Student: The target is a bacterial response regulator, a protein with a CheY-like receiver, an AAA-type ATPase and a DNA-binding domain; the chain modelled may be only one of these. The binder is a nanobody. Both are numbered by simply counting along the chain.
Target sequence: MDPQTRIVLIDDDQDACDLLKMQLEDTGRMLVRYNTNGAEALNFITQELPDIAILDINMPDTHGVEIASMLAENSATSSIPILYLSGMVTPDEAGNMARGENTPSLISKGSPIEELIAAIDNLTTS
Starting nanobody: QVQLVESGGGLVQPGGSLRLSCVASGFTFKFYTMNWFRQAPGKEREFVAGVLPAGLGAYYADSVKGRFTVSRDDAKNTVYLQMNSLKPEDTGVYYCKREENSDDPELWGQGTQVTVSS

The two are predicted to dock like this:
């Protein structure tokens, strides 16, 4: 019916990816592809050209911030909004963090799924 | 070769200020969350403050909110802790810690002593 919001999720935790994909796709308006291998993330995102990339900050041997930096250097991907997931901060801490106009958004992994959905909508709505 | 080196500790009167520095080497500093912990004599290390990479923000233990400010300078591979309105309860050894990825070993500095005493 409506256009699907195309989401790429990069997180090495397969169970977390499966759960988030299910929860987000349950909205009926989001399509999630994920890759658990951070080393493949740049190529995967470049092939998918999603409406938004959701990056886990801490992954084995790969960092979400590093991936975001490489995406920003390529004109084909530099306009893709970035949303970070962190297990290191509480939802209250994440909500209180200062943001510059170009600072990527951050969501705590402990947040209710509704906060993640709202953050996705805010970053992808024109 | 990977290391964290803290400095800036010392003896200060209650209400005073200190600025701690932690210089990192041997890894790509700008991608990591960096934390400060402290340990008073006879107590366990406790979290003080952390600063996320890429300007994503900072977070604090309740006991230091409003008095301490953590910041980073990625060009200098350095994290800072500005400590204001110091109290005797802030006395301890302050440690810099690199937040680990799942596979990375835990990385701590050697610590710098902060003593708040009249």
């Amino acid at each position: 019916m409506d256009p699907q919001t195309r989401i790429v999720l990069i997180d090495d935790d397969q169970d977390a990816c499966d759960l988030l994909k299910m929860q987000l796709e349950d909205t009926g308006r989001m399509l999630v592809r994920y890759n658990t291998n951070g080393a493949e993330a740049l190529n995967f995102i470049t092939q998918e050209l999603p409406d938004i990339a959701i990056l886990d900050i801490n992954m084995p041997d790969t960092h979400g911030v590093e991936i975001a930096s490489m995406l920003a250097e390529n004109s084909a991907t530099s306009s893709i909004p970035i949303l970070y997931l962190s297990g290191m901060v509480t939802p209250d801490e994440a909500g209180n963090m200062a943001r510059g106009e170009n600072t990527p958004s951050l969501i705590s992994k402990g947040s209710p799924i509704e906060e993640l959905i709202a953050a996705i909508d805010n970053l992808t709505t024109s | 070769q990977v290391q964290l080196v803290e400095s800036g500790g010392g003896l200060v009167q209650p209400g005073g200020s200190l600025r701690l520095s932690c210089v990192a080497s041997g890894f790509t500093f700008k991608f990591y969350t960096m934390n400060w912990f402290r340990q008073a004599p006879g107590k366990e290390r406790e979290f003080v403050a952390g600063v996320l990479p890429a300007g994503l923000g900072a977070y604090y233990a309740d006991s230091v909110k409003g008095r301490f400010t953590v910041s980073r300078d990625d060009a200098k591979n350095t994290v800072y802790l500005q400590m204001n309105s110091l109290k005797p309860e802030d006395t301890g050894v302050y440690y810099c810690k690199r937040e680990e990825n799942s596979d990375d070993p835990e990385l701590w500095g050697q610590g710098t002593q902060v003593t708040v005493s009249s």
How does the starting design sit?

Tutor: All three CDR loops take part. In CDR1, Phe31 lies against the target's His63, Val65 and Glu66, Tyr32 touches His63, and Thr33 meets Met88. In CDR2, Leu52 reaches Met97, Pro53 and Ala54 both rest on Val65, Leu56 covers Tyr84 and Pro104, and Tyr59 contacts Val89, Glu93 and Met97. In CDR3, Glu99 touches Met88, Asp103 touches Pro60, and Asn101 sits by Asn58 and Met59, with hydrogen bonds to Met59's backbone and to His63. So the target offers a greasy patch around Val65, Val89 and Met97, beside a more polar loop from Asn58 to His63. Nothing here has been tested at the bench: the structures and the effects on binding are all computed.

Student: The first step is Leu52Phe in CDR2. The leucine touches only Met97. What does a larger, aromatic side chain do?

Tutor: It is predicted to be tolerated, with binding about level, so the starting design stays the incumbent. Phe52 reaches much further, to Ile57, Ser86, Met88, Val89, Met97 and Leu106. Elsewhere, though, Phe31 loses Val65, and Asn101 loses Asn58 and its bond to Met59's backbone. Those losses may offset the gain.

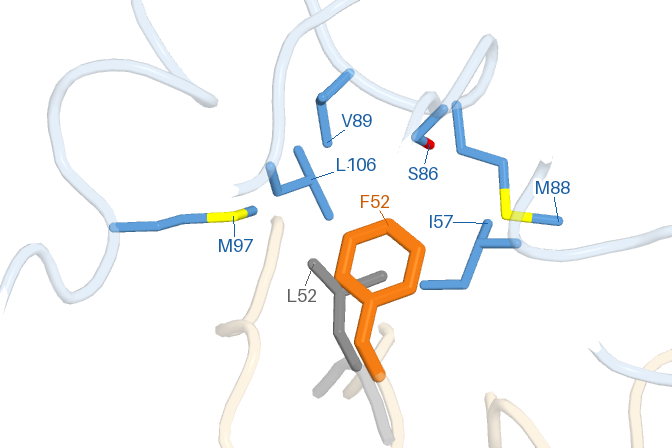
Leu52Phe, with the old side chain in gray, the new one in orange and target residues including Met88, Val89 and Met97 in blue. These views use one predicted model apiece and draw its polar contacts as dashes; a bond that most other predictions lack is treated as absent in the text.

Student: Next, still from the starting design, comes Phe31Arg/Gly55Leu. Phe31 covers His63, Val65 and Glu66; Gly55, in CDR2, only grazes Thr103.

Tutor: The modelled interface deteriorates, and the incumbent stands. Neither new side chain settles into a reliable position. Arginine could in principle attract Glu66, but it gives up the aromatic surface facing Val65, which may matter more. The two changes came together, so the blame can't be divided.

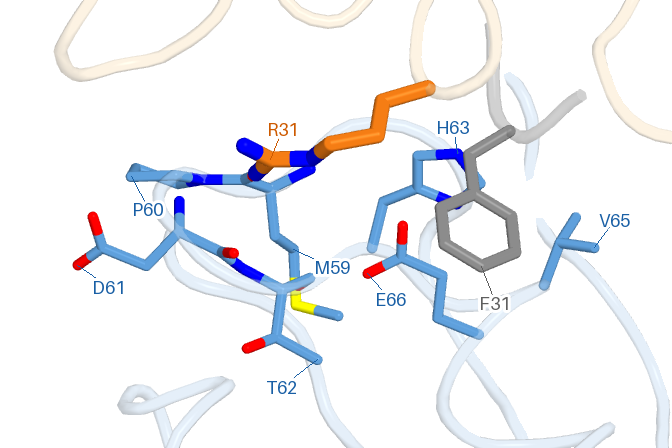
Phe31Arg, shown with target residues including His63, Val65 and Glu66.

Student: Then Leu52Phe returns, this time as Leu52Phe/Tyr59Phe on the starting design. Tyr59 touches Val89, Glu93 and Met97.

Tutor: Here the modelled interface improves, and this double substitution becomes the incumbent. Phe52 makes the same broad set of contacts as before, while Phe59 keeps Val89 and Met97 but drops Glu93. Since Leu52Phe alone is level, the comparison points to Tyr59Phe as helpful once Phe52 is present. Losing a hydroxyl beside apolar Val89 and Met97 is a plausible reason.

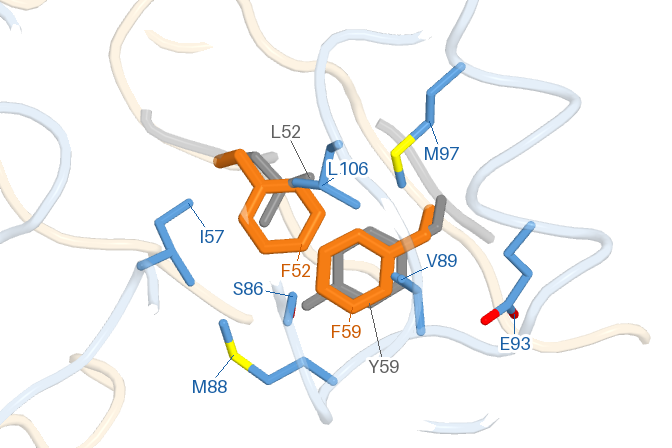
Leu52Phe and Tyr59Phe, shown with target residues including Val89, Glu93 and Met97.

Student: What if position 59 goes back to tyrosine while its neighbour changes, as Ala58Thr/Phe59Tyr? Phe59 sits on Val89 and Met97, and Ala58 just brushes Met97.

Tutor: Predicted binding is weaker than the incumbent's, so neither change is kept. The model places neither Thr58 nor Tyr59 with any certainty. Both substitutions add a hydroxyl near apolar side chains, which may be the cost, though the pair can't be separated.

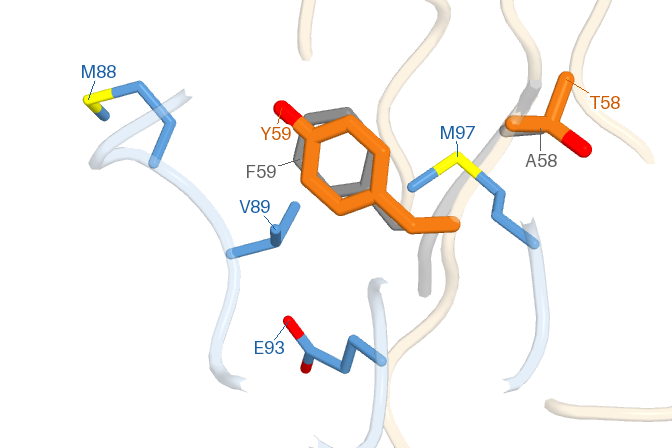
Phe59Tyr and Ala58Thr, shown with target residues Met88, Val89, Glu93 and Met97.

Student: Now Phe52Val/Gly55Phe. Phe52 spans Ile57, Ser86, Met88, Val89, Met97 and Leu106, and the backbone of Gly55 hydrogen-bonds to the target's Arg99.

Tutor: This is predicted to be badly damaging, and the incumbent stays. Neither replacement has a dependable position. Valine is much smaller than phenylalanine and probably can't cover the same patch, but the bulky residue at 55 could be just as responsible.

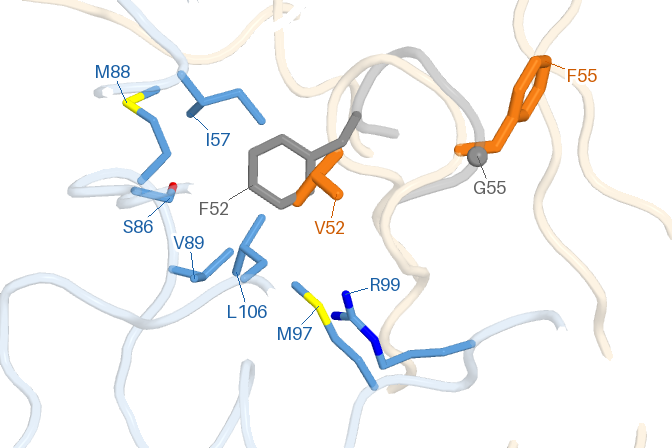
Phe52Val and Gly55Phe, shown with target residues including Met88, Met97 and Arg99.

Student: And Phe52Val with a different partner, Ala58Leu? The old residues are the same broad Phe52 and the small Ala58 near Met97.

Tutor: The modelled interaction again gets much weaker, leaving the incumbent in place. No trustworthy contacts emerge for Val52 or Leu58. Lost aromatic cover at 52 would fit, yet a large leucine at 58 may also be hard to house.

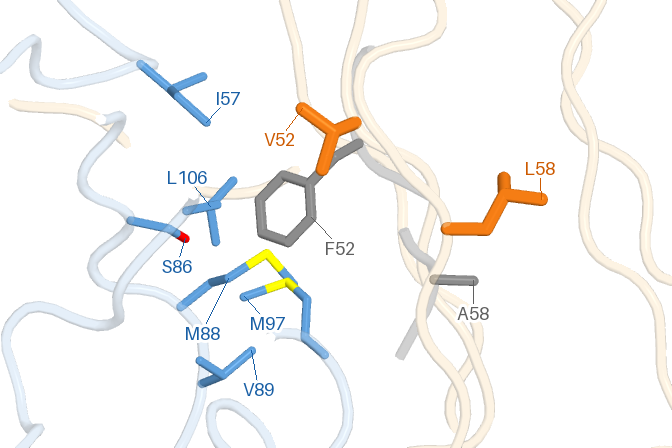
Phe52Val and Ala58Leu, shown with target residues including Ile57, Met88 and Met97.

Student: Turning to CDR3, Asp103Tyr replaces an acid that lies near the target's Asp61, like charge facing like charge.

Tutor: The substitution is expected to reduce affinity, so Asp103 remains in the incumbent. Tyr103 finds no clear resting place. Removing the negative charge is evidently not enough by itself; the bulk of the tyrosine may be the problem.

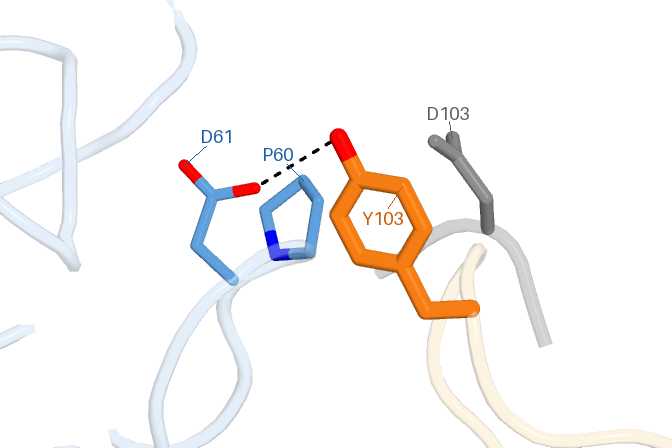
Asp103Tyr, shown with target residues Pro60 and Asp61.

Student: Next is Tyr32Leu/Leu56Ala. Tyr32, in CDR1, touches His63; Leu56, in CDR2, sits against Ile57 and Tyr84.

Tutor: A large loss: predicted binding is far weaker, and both original residues stay. The model is unsure where either new side chain goes. Alanine is too short to fill leucine's space and Leu32 lacks an aromatic ring, so either change might contribute.

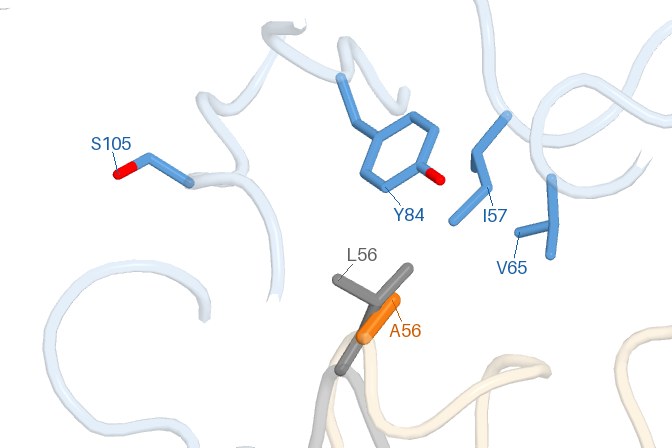
Leu56Ala, shown with target residues Ile57, Val65, Tyr84 and Ser105.

Student: Phe52Val appears once more, in Phe52Val/Gly55Arg. That again removes the wide Phe52 contact and alters the glycine whose backbone bonds to Arg99.

Tutor: The modelled interface deteriorates sharply, and the incumbent is unchanged. Neither Val52 nor Arg55 is placed convincingly. An arginine facing the target's Arg99 would bring like charges together, a possible added cost. Every pair containing Phe52Val has now fallen far behind, which is suggestive, although Val52 has never been tried alone.

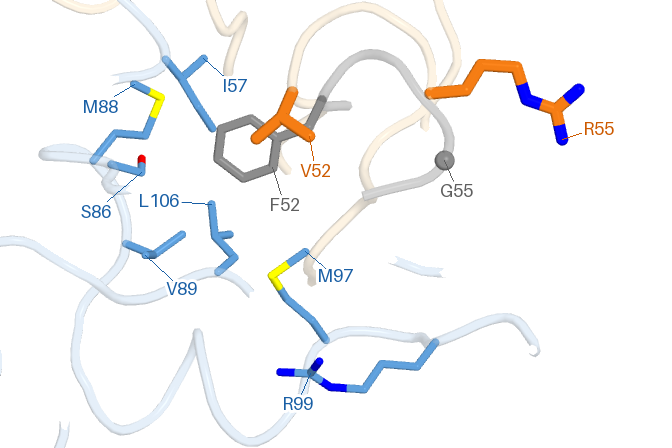
Phe52Val and Gly55Arg, shown with target residues including Met88, Met97 and Arg99.

Student: A single change now: Pro53Thr in CDR2. The proline rests on Val65.

Tutor: It is predicted to be highly damaging, and Pro53 is retained. Thr53 has no well-defined contacts. Threonine is more polar and less rigid than proline, which may suit Val65 poorly, but one lost contact doesn't really explain so large a drop.

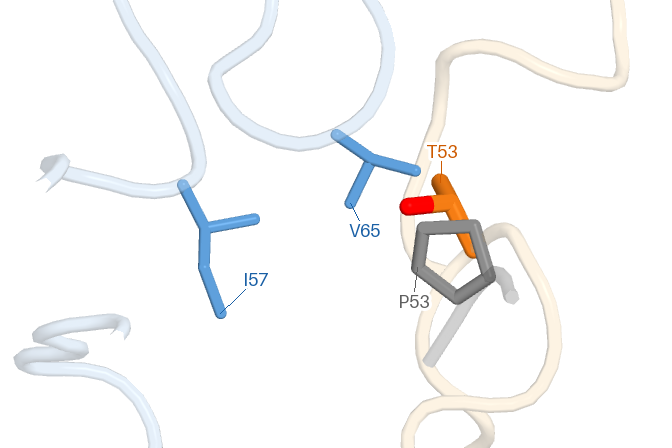
Pro53Thr, shown with target residues Ile57 and Val65.

Student: What about Ala54Trp/Asn101Ser? Ala54 also rests on Val65. Asn101 touches His63 and hydrogen-bonds to it and to Met59's backbone.

Tutor: The pair is expected to reduce affinity greatly, so the incumbent holds. Both new residues lack a settled position. Tryptophan is far larger than alanine and may not fit, while serine is shorter than asparagine and may not reach its partners. The step doesn't show which matters more.

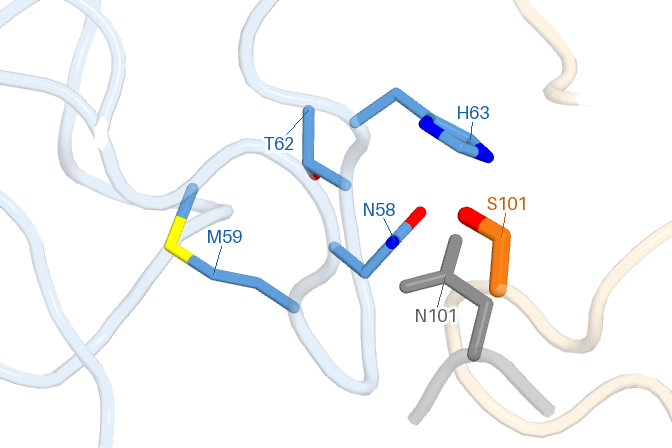
Asn101Ser, shown with target residues Asn58, Met59, Thr62 and His63.

Student: Gly55Pro changes the glycine by itself, so its backbone bond to Arg99 is the contact at stake.

Tutor: The modelled interaction gets weaker, and Gly55 stays. Pro55 has no reliable contacts. Proline stiffens the backbone, and that may disturb a loop that bonds through its own backbone here.

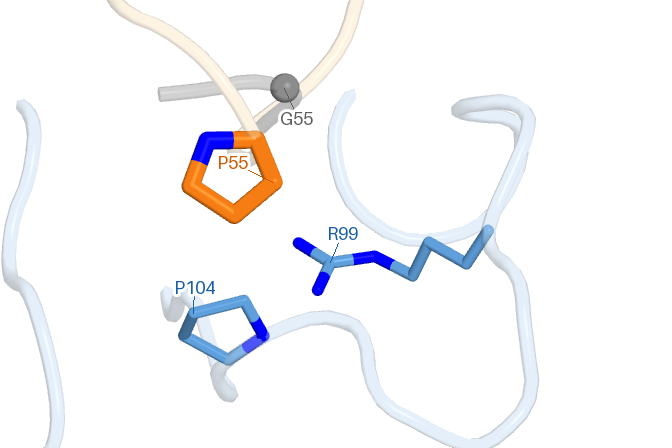
Gly55Pro, shown with target residues Arg99 and Pro104.

Student: Then two CDR3 neighbours change together: Asn101Leu/Ser102Val. Asn101 has its bonds to His63 and Met59's backbone. Ser102 touches Pro60 and hydrogen-bonds to Asp61, both side chain and backbone. This swaps several polar contacts for grease.

Tutor: The modelled interface improves by a wide margin, and the pair joins the incumbent. Leu101 lies against Asn58, Asp61, Thr62 and His63, Val102 against Met59 and Pro60, and Phe31's backbone gains a hydrogen bond to His63. Apolar packing appears to outweigh the lost hydrogen bonds, but credit belongs to the pair.

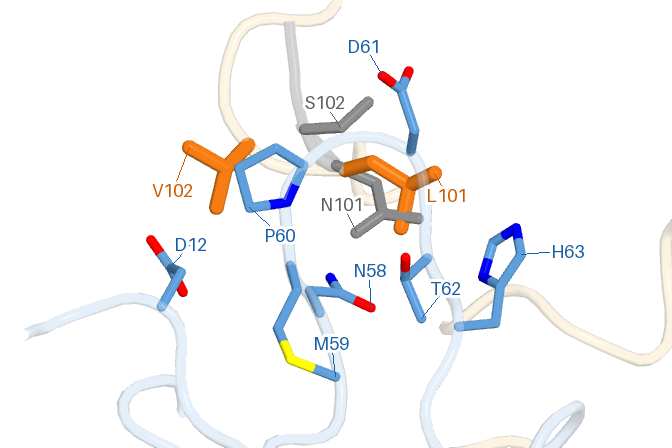
Asn101Leu and Ser102Val, shown with target residues including Met59, Pro60, Asp61 and His63.

Student: From that new incumbent, Phe59Tyr/Leu101Met. Phe59 touches Val89 and Met97; Leu101 touches Asn58, Asp61, Thr62 and His63.

Tutor: Predicted binding is much weaker, and neither change is carried forward. Yet the contacts shift only modestly: Tyr59 keeps Val89 but not Met97, and Met101 exchanges Asn58 for Pro60. Those small differences don't account for the size of the loss.

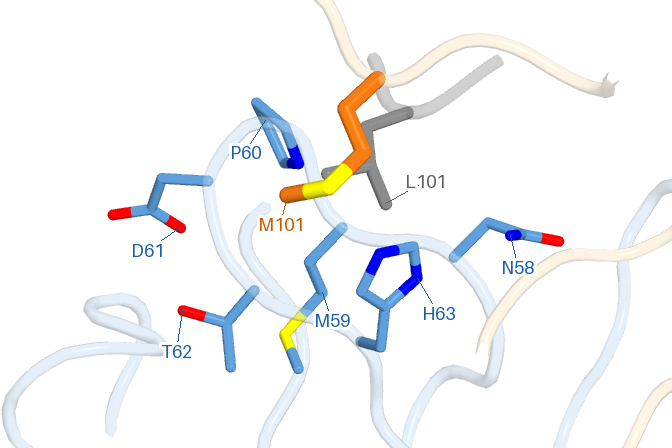
Leu101Met, shown with target residues including Asn58, Pro60, Asp61 and His63.

Student: Position 103 comes up again, as Asp103Gly. In this incumbent the aspartate has only a marginal contact with Pro60.

Tutor: This is predicted to be advantageous, and Gly103 enters the incumbent. The glycine makes no lasting contact of its own, so the benefit isn't new packing. Removing a negative charge near Asp61 without adding bulk is a likely reason, and it also fits the poorer showing of tyrosine there.

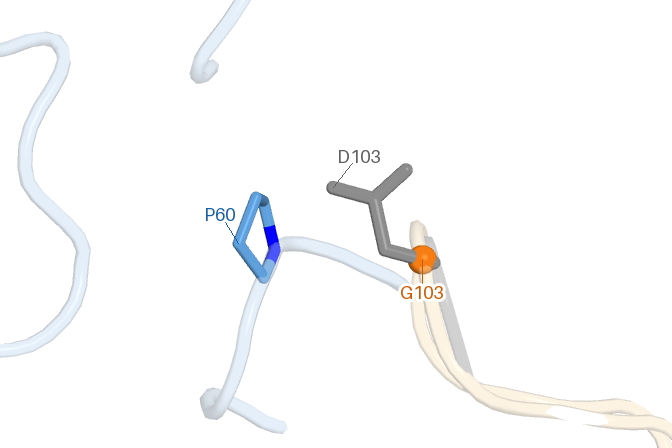
Asp103Gly, shown with target residue Pro60.

Student: Leu56Tyr, alone, puts an aromatic ring where leucine covers Tyr84 and Leu106.

Tutor: The modelled interface deteriorates severely, so Leu56 remains. Tyr56 isn't given a credible position. Its greater size and its hydroxyl may both suit this apolar spot badly.

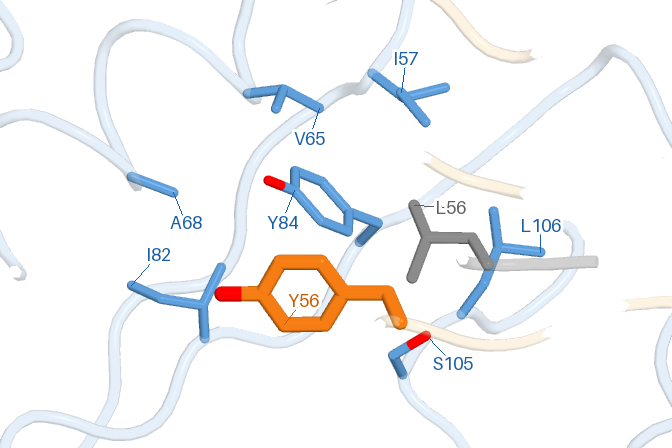
Leu56Tyr, shown with target residues including Ile57, Val65, Tyr84 and Leu106.

Student: Phe52Ser/Leu101Lys makes two greasy positions polar: Phe52 with its six neighbours, and Leu101 along Asn58, Asp61, Thr62 and His63. Could lysine pair with Asp61?

Tutor: No such pairing is seen with any confidence, and the double substitution is predicted to be strongly damaging. The incumbent stays. Serine is small and polar and lysine is charged, so losing apolar contact at both sites is a reasonable suspicion, with the shares unknown.

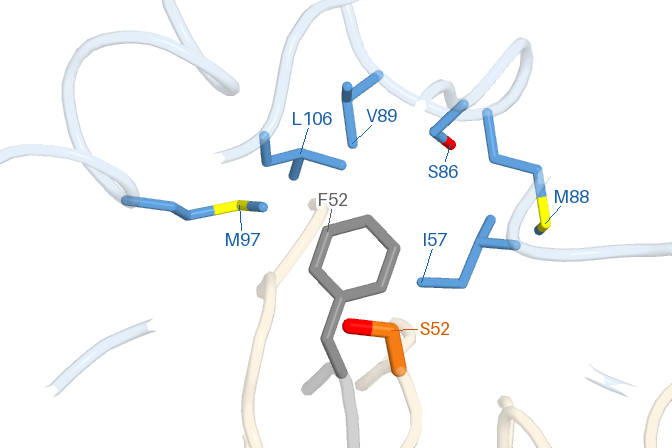
Phe52Ser, shown with target residues including Met88, Val89, Met97 and Leu106.

Student: And Phe31Tyr/Phe52Ile? Phe31 covers His63, Val65 and Glu66 and bonds to His63 through its backbone; Phe52 still spans its broad patch.

Tutor: Together they are expected to reduce affinity a great deal, and both phenylalanines are kept. Neither replacement is located with assurance. Isoleucine is apolar but lacks the ring and reach of phenylalanine, while tyrosine adds a hydroxyl near Val65. Either could hurt.

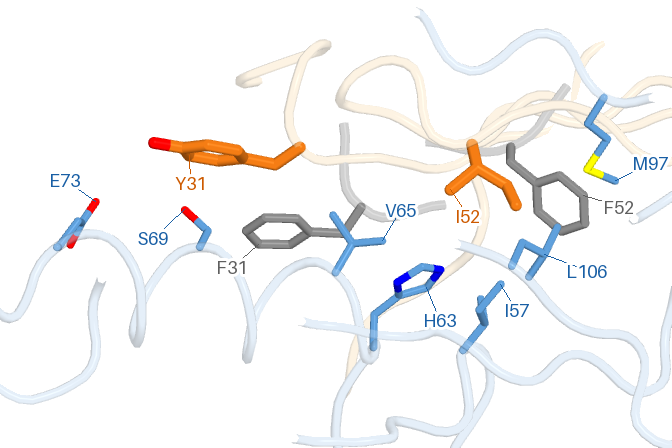
Phe52Ile and Phe31Tyr, shown with target residues including Ile57, His63, Val65 and Met97.

Student: So which design stands at the end?

Tutor: The incumbent from the Asp103Gly step is the best overall, with predicted binding far stronger than the start's. It carries Leu52Phe, Tyr59Phe, Asn101Leu, Ser102Val and Asp103Gly.
Final nanobody: QVQLVESGGGLVQPGGSLRLSCVASGFTFKFYTMNWFRQAPGKEREFVAGVFPAGLGAFYADSVKGRFTVSRDDAKNTVYLQMNSLKPEDTGVYYCKREELVGDPELWGQGTQVTVSS

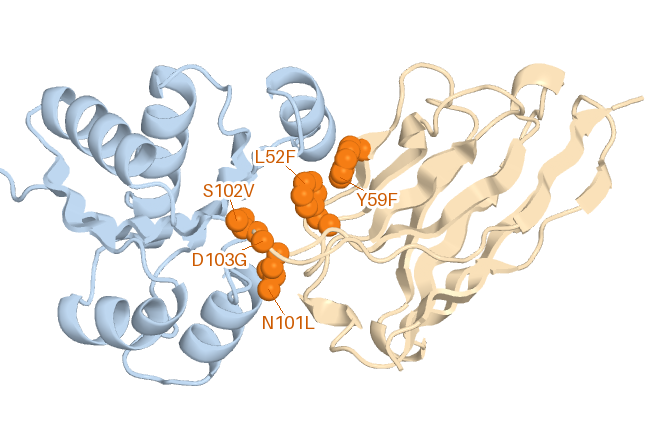
The whole final complex, with the target in pale blue, the binder in pale orange and the side chains that differ from the start as orange spheres.

Student: What does this target want from a binder?

Tutor: The predictions favor apolar side chains shaped to its greasy patch. At 52, a broad aromatic such as phenylalanine spans Ile57 to Leu106; valine, serine and isoleucine all coincide with large losses, though always beside another change. At 59, phenylalanine looks better than tyrosine against Val89. At 56, leucine suits Tyr84 and Leu106: tyrosine is disfavored on its own, alanine only in a pair. Pro53 is best left alone over Val65, and Ala54 probably should stay small.

In CDR3, leucine at 101 and valine at 102 are favored as a pair along Asn58 to His63. Serine, methionine and lysine at 101 all appear in losing pairs, so their own effects remain uncertain. At 103, small and uncharged is favored, near Asp61; bulky tyrosine is not. Gly55 should stay glycine, since proline alone weakens the prediction and larger residues do poorly in pairs. In CDR1, Phe31 seems worth keeping over His63 and Val65, and perhaps Tyr32 too, though neither was changed alone. What to avoid, then, is polar or undersized residues facing the greasy patch, bulk where the loops are tight, and negative charge crowding Asp61.